# Mutating a minibinder against thymidylate synthase

Our target is thymidylate synthase, the enzyme that makes the nucleotide dTMP for DNA synthesis. The site we are looking at is a glycine-rich patch of helices and loops, with several arginines and a lysine.

Here is the target: MSEPLSTLVQRCAHQEEIRKSRFLANAAPVTTPGQALDFLRDIADPAATHNCWAYRIGQDYRFNDDGEPGGTAGRPILQAIEGQQMDGVVVVVTRWYGGIKLGAGGLVRAYGGTAAECLRRAERTPIVAMVRLALHCDFAELALLKARLKELQAEVEHESFGADGVELELRLPDSHIAEACLRISDISRGRSSAKRLD

And here is our starting binder, 75 residues long: SFEDDVRWLFELYLLDYEDGDLDPDDEDSVLFFRFFEANRGIRDREALFRAFLAFVRRNRREFDRNFGFFFAKYR

Predicted complex (target, then binder):
């Protein structure tokens, strides 16, 4: 894969009519499976014939055919996400049956094509790979360390005060790990080093 | 793999053709319809699939126009 993956800037939608059936794709950026399922719950039309969907969030992916023949809806939607070089995305394609049968191959094209066009037209942003680090620092170093790591887009996820200092867990862009480690060592005069948690 | 994805598509369109659901007026369906009509005499399913795979390869640009999203992930 020579190009970085992207996610959506915001929700987007696209509609197609295919042999009198209406297909409506709704897509959103998501960071957890729970968010994807919440979006599905928000978007799905219970009066529609089918609300088929897929998401991909790193190594987590799922898809669902919602009563369409196996492999004809969810899998094509997932493949549309992957074909657009996207990650951290959920797509729901809602179908209102129009009375004309599309066949299994037609369904693949309709679901995958509608999802793909939705994503192709959408505004997207590159995904920044994040990693988690843990470290220990002295009380006197804490404020400076947090300030200098915040410059590297680090976010404190956990902070625990002990008898001898502070235990920090941070999340920051992978591209900044080397510099973060240098700053931790410099500020602590070599007494602290980061441990990668994930 | 590409071959696995083509087999999945073959199985779906073969079912449509056998059920009378393959529409000769739809752009992607007409190619499949004509393929299955021309190869009605092939009774061995694996032989039919191999013919289908060759057909897809010969008509790759047409299939990519309609199914590029489907094949984009093979590596």
């Amino acid at each position: 894969m020579s190009e970085p993956l992207s996610t959506l800037v915001q929700r987007c939608a696209h509609q197609e009519e295919i042999r009198k059936s209406r297909f409506l794709a709704n897509a959103a950026p998501v960071t957890t499976p729970g968010q994807a399922l919440d979006f599905l719950r928000d978007i799905a039309d219970p009066a529609a014939t089918h609300n088929c969907w897929a998401y991909r969030i790193g190594q987590d992916y799922r898809f669902n055919d919602d009563g369409e023949p196996g492999g004809t809806a969810g899998r094509p939607i997932l493949q549309a996400i992957e074909g657009q070089q996207m990650d951290g995305v959920v797509v729901v394609v809602t179908r209102w049956y129009g009375g004309i049968k599309l066949g299994a191959g037609g369904l693949v094209r309709a679901y995958g094509g509608t999802a793909a066009e939705c994503l192709r037209r959408a505004e997207r942003t590159p995904i920044v790979a994040m990693v988690r680090l843990a470290l220990h620092c002295d009380f006197a170093e804490l404020a400076l360390l947090k300030a200098r790591l915040k410059e590297l887009q680090a976010e404190v996820e956990h902070e625990s005060f002990g008898a001898d200092g502070v235990e920090l867990e941070l999340r920051l862009p992978d591209s900044h790990i080397a510099e973060a480690c240098l700053r931790i060592s410099d500020i602590s005069r070599g007494r602290s080093s980061a441990k990668r948690l994930d | 793999s590409f071959e696995d994805d083509v087999r999945w598509l073959f199985e779906l369109y073969l079912l449509d053709y056998e059920d009378g659901d393959l529409d000769p007026d739809d752009e992607d369906s007409v190619l499949f319809f004509r393929f299955f009509e021309a190869n009605r005499g092939i009774r061995d399913r694996e032989a039919l699939f191999r013919a289908f795979l060759a057909f897809v390869r010969r008509n790759r640009r047409e299939f990519d126009r309609n199914f590029g999203f489907f094949f984009a992930k093979y590596r």

Every structure and change in binding here is computed, and none is measured in the lab.

The binder meets the target mainly through its first and fourth helices and through loop residues. Each mutation is made in the binder, on the running best, and is carried forward only if the mutant takes that place.

## Aspartate 21 to tryptophan

We begin in a loop, where Asp21 forms a salt bridge with the target's Lys101. With tryptophan, the predicted hold is neither tighter nor looser. The ring rests against that lysine, perhaps making up for the lost charge pair, while binder Asp23 loses its bridge to target Arg19.

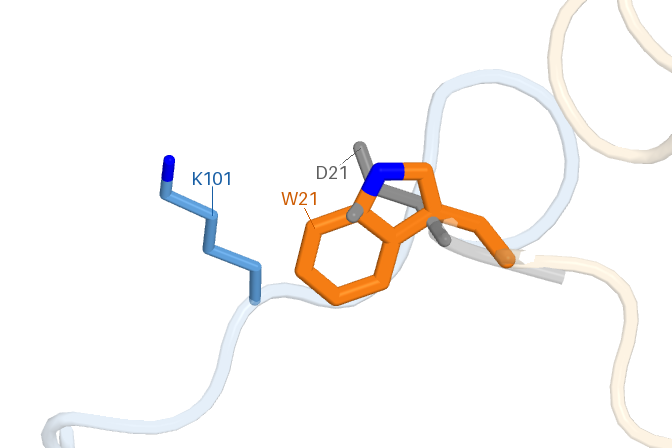
Aspartate 21 to tryptophan beside target Lys101, with the old side chain gray, the new one orange and the target blue. Dashes in these pictures mark polar contacts in a single prediction; the discussion ignores those that don't recur across predictions.

## Tryptophan 8 to tyrosine

Trp8, in the first helix, lies against the target's Gly70, Gly71 and Arg75. With tyrosine, predicted binding goes far up, and we have a new running best. Tyr8 hydrogen-bonds to the target's Gly71 backbone and touches its Arg75 and Val108, while binder Asp5 and Lys73 gain hydrogen bonds to target Gln79. Glycine leaves its backbone accessible, which probably suits a ring tipped with a hydroxyl.

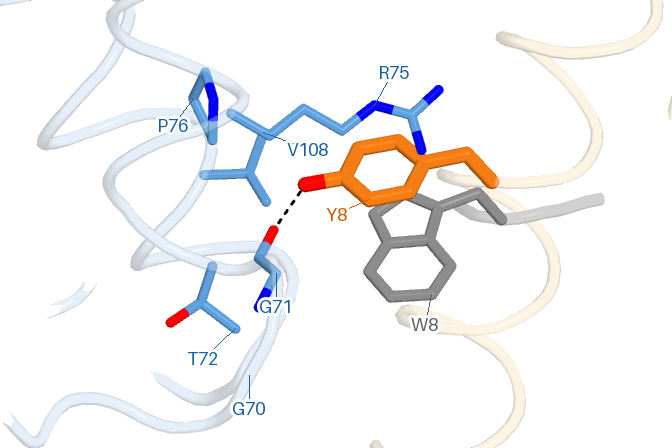
Tryptophan 8 to tyrosine, with target Gly71, Arg75 and Val108.

## Aspartate 28 to glutamine

Loop residue Asp28 now makes a salt bridge with the target's Arg109. The glutamine mutant is predicted to be affinity-reducing. It hydrogen-bonds to the arginine, but the charge pair goes, as does a backbone hydrogen bond between binder Asn66 and that arginine. The cost may come from losing a salt bridge that nothing replaces.

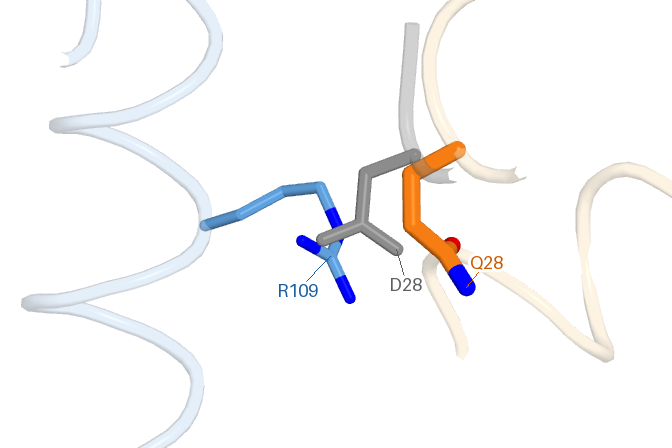
Aspartate 28 to glutamine, with target Arg109.

## Alanine 54 to aspartate

Ala54, in the third helix, has no lasting contact with the target. Aspartate neither helps nor hurts predicted binding. It makes no lasting contact either, which probably explains the result, although binder Asp21 lets go of target Lys101.

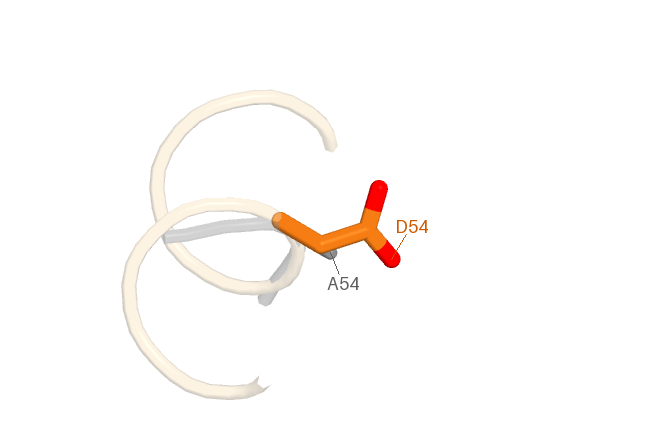
Alanine 54 to aspartate, with no target residue near enough to draw.

## Tyrosine 8 to threonine

Tyr8 bonds to the target's Gly71 backbone and leans on its Arg75 and Val108. With threonine, the modelled hold is far looser. Thr8 keeps none of those contacts, presumably because it is too short to span the gap.

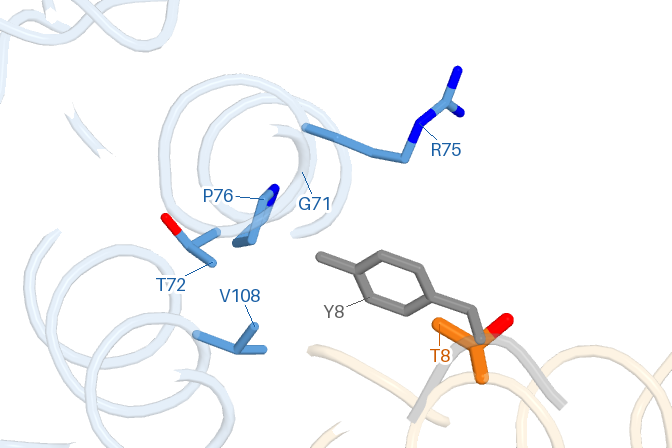
Tyrosine 8 to threonine, with target Gly71, Arg75 and Val108.

## Phenylalanine 69 to isoleucine

Phe69, in the fourth helix, sits among the target's Ala80, Arg109, Gly112, Gly113 and Ala116. With isoleucine, computed binding falls far below the running best. Of those target residues, Ile69 reaches only Gly112 and Ala116. The glycines and alanines likely leave a hollow that a broad ring fills better than a short, branched chain.

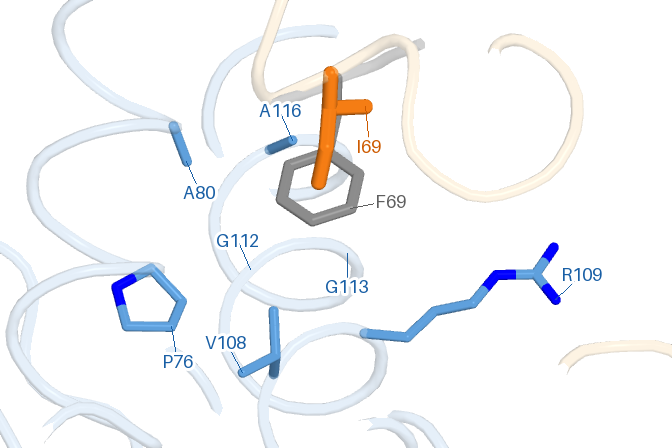
Phenylalanine 69 to isoleucine, with target Ala80, Gly112 and Ala116.

## Phenylalanine 70 to glutamate

Next door, the binder's Phe70 covers the target's Pro76, Gln79 and Val108. The glutamate mutant is predicted to be strongly affinity-reducing. Glu70 keeps only target Gln79, hydrogen-bonding to it, while binder Asp5 and Lys73 lose their own bonds to that residue. A charge is probably unwelcome beside this partly nonpolar surface.

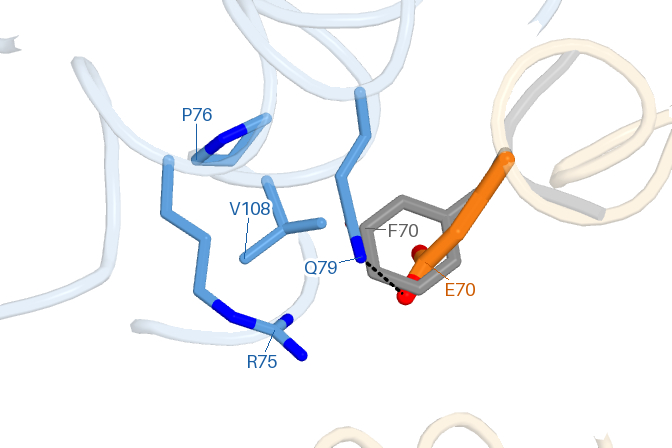
Phenylalanine 70 to glutamate, with target Pro76, Gln79 and Val108.

## Aspartate 16 to serine

Asp16, in the first helix, nestles against the target's Gly103 and Ala104 and hydrogen-bonds to the backbone of its Ala104 and Gly105. Serine hurts predicted binding. It only grazes the alanine, and the hydrogen bonds vanish. A target helix begins here, and its exposed backbone amides likely favor a carboxylate.

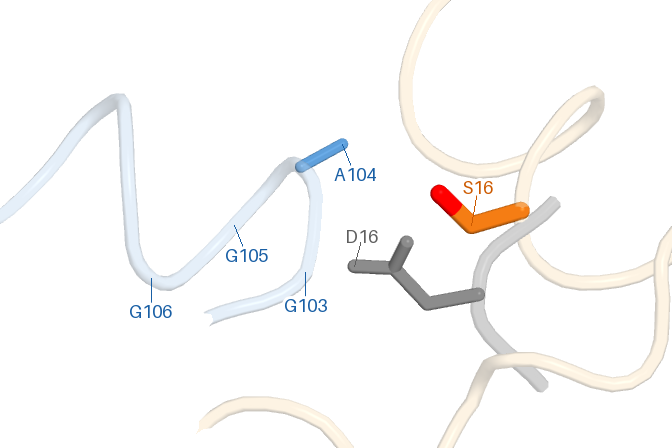
Aspartate 16 to serine, with target Gly103, Ala104 and Gly105.

## Phenylalanine 69 to asparagine

Phe69 spans the target's helices, from Ala80 to the stretch around Gly112. With asparagine, the expected hold is far looser. The binder cannot be placed reliably, so we have no contacts to interpret, though a small polar amide is plausibly a poor substitute for the ring.

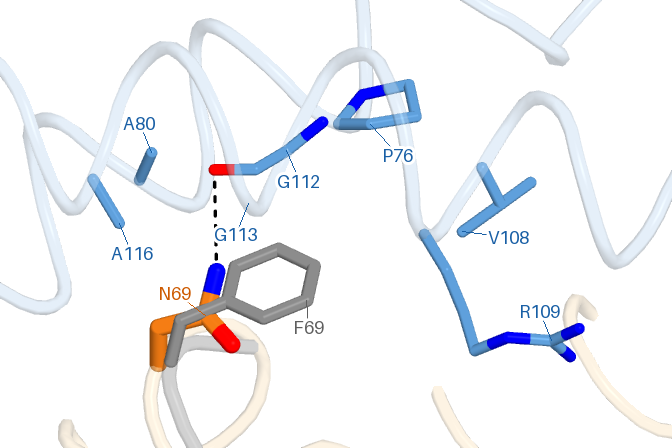
Phenylalanine 69 to asparagine, with target Ala80, Gly112 and Gly113.

## Phenylalanine 70 to methionine

The binder's Phe70, as we saw, touches the target's Pro76, Gln79 and Val108. With methionine, predicted binding goes up, and this becomes the running best. Met70 keeps only the glutamine contact, but its neighbors adjust: binder Phe67 gains target Val108, and binder Phe69 gains target Pro76 and Gln79 while losing Arg109. A flexible side chain may let those rings settle better.

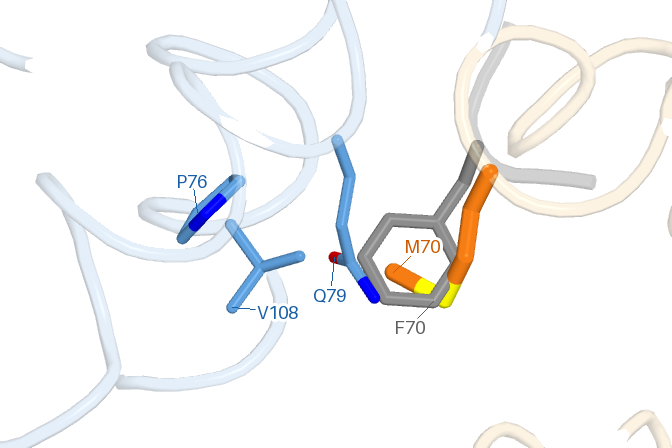
Phenylalanine 70 to methionine, with target Pro76, Gln79 and Val108.

## Phenylalanine 69 to glutamine

Phe69 now contacts the target's Pro76, Gln79, Ala80, Val108, Gly112 and Gly113. The prediction classes the glutamine mutant as strongly affinity-reducing. Gln69 merely brushes target Ala116, which suggests that length cannot stand in for a flat, nonpolar face.

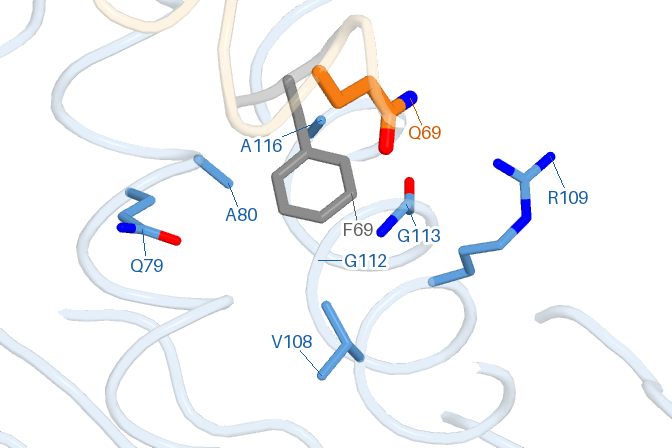
Phenylalanine 69 to glutamine, with target Ala80, Gly112 and Ala116.

## Asparagine 66 to aspartate

Asn66, in the third helix, rests against the target's Arg109. Aspartate neither helps nor hurts computed binding. It adds a salt bridge to the arginine, which binder Phe69 also touches again. Binder Asp28 already pairs with that charge, so another acid may add little.

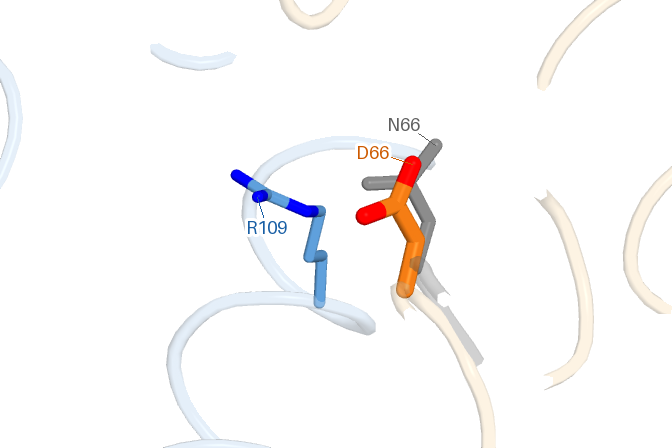
Asparagine 66 to aspartate, with target Arg109.

## Tyrosine 8 to glutamine

Tyr8 still engages the target's Gly71, Arg75 and Val108. With glutamine, the predicted hold is looser. Gln8 hydrogen-bonds to target Arg75 and Gln79 but gives up the glycine and the valine. The new bonds seem to repay only part of that loss.

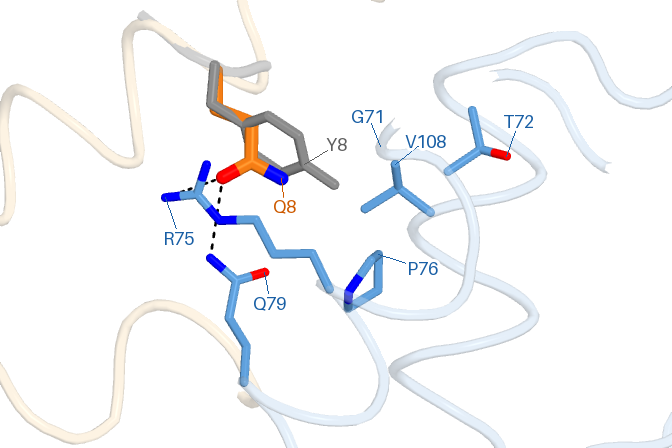
Tyrosine 8 to glutamine, with target Gly71, Arg75 and Gln79.

## Leucine 12 to methionine

Leu12, in the first helix, touches the target's Ala104. With methionine, modelled binding goes up, giving us a new running best. Met12 keeps that contact and extends to target Val108, which binder Phe67 releases, and binder Phe69 regains target Arg109. The longer, unbranched chain probably reaches nonpolar surface that leucine misses.

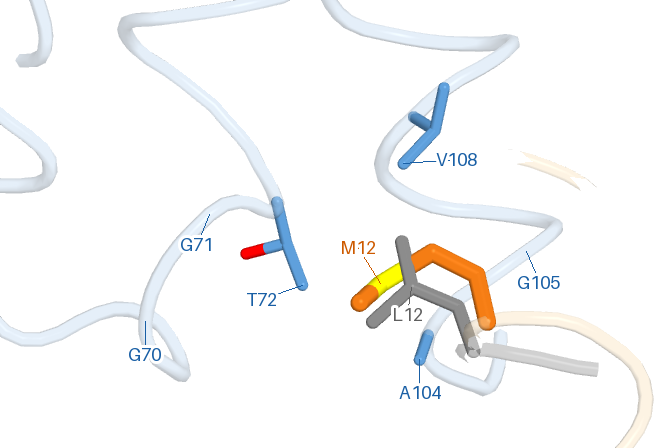
Leucine 12 to methionine, with target Ala104 and Val108.

## Aspartate 21 to glutamine

Out in its loop, Asp21 pairs with the target's Lys101. The glutamine mutant is predicted to be affinity-neutral. Gln21 hardly meets the lysine, so this salt bridge appears to be worth little, as is common for exposed ones.

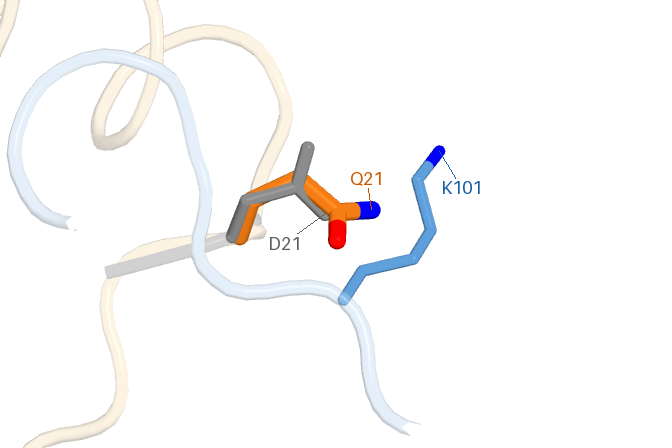
Aspartate 21 to glutamine, with target Lys101.

## Aspartate 28 to leucine

Asp28 lies against the target's Arg109 and pairs with its charge. Leucine neither helps nor hurts predicted binding. It stays against the arginine, while binder Asp26 switches its salt bridge from target Arg19 to Arg109. That substitute partner may explain why leucine is tolerated where glutamine, in an earlier running best, is not.

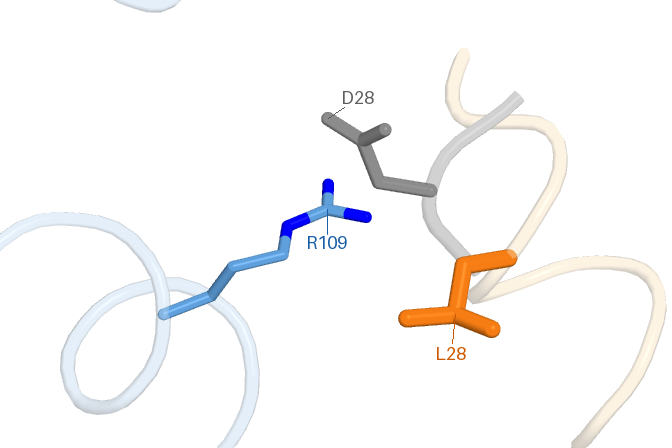
Aspartate 28 to leucine, with target Arg109.

## Tyrosine 8 to tryptophan

Tyr8 lies along the target's Arg75 and Val108, bonded to its Gly71 backbone. With tryptophan, the computed hold is far looser. Trp8 touches all of these and adds target Pro76 and Gln79, but lacks the hydrogen bond. A well-placed bond apparently matters more here than broader contact.

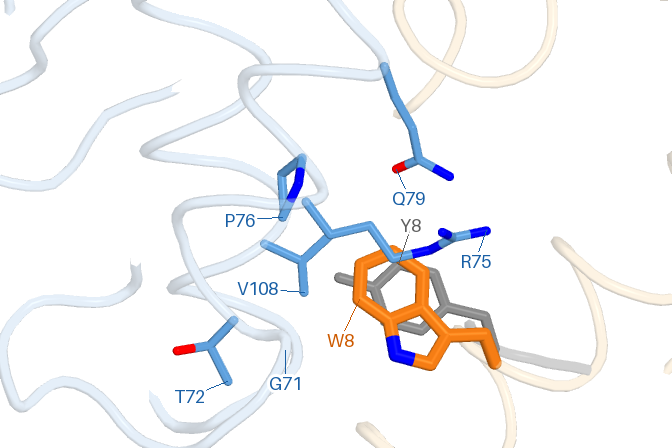
Tyrosine 8 to tryptophan, with target Gly71, Arg75, Pro76 and Gln79.

## Tyrosine 8, methionine 12 and methionine 70 together

Our best design carries tryptophan 8 to tyrosine, phenylalanine 70 to methionine and leucine 12 to methionine, and is predicted to bind far better than the start.

Here is its sequence: SFEDDVRYLFEMYLLDYEDGDLDPDDEDSVLFFRFFEANRGIRDREALFRAFLAFVRRNRREFDRNFGFMFAKYR

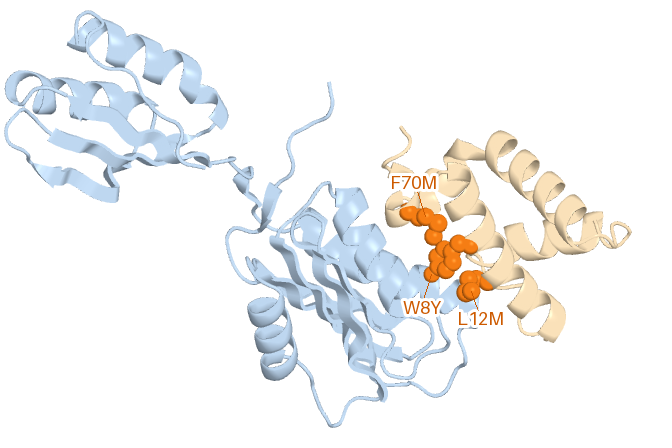
The whole final complex, with the target pale blue, the binder pale orange and the side chains that differ from the start as orange spheres.

So what does this target want? The predictions favor two aromatic anchors on the binder: tyrosine at 8, reaching the target's Gly71 backbone, and phenylalanine at 69, lying against the small residues of the target's helices. Around them, they favor flexible, nonpolar methionines at 12 and 70, aspartate at 16 for the backbone of target Ala104 and Gly105, and probably an acidic partner for target Arg109.

Binder positions 21, 54 and 66 are indifferent to the mutations tried, so a salt bridge alone is no promise of better predicted binding. The predictions advise against serine at 16 and glutamine at 28, and above all against glutamate at 70, smaller or polar residues at 69, and giving up the tyrosine at 8.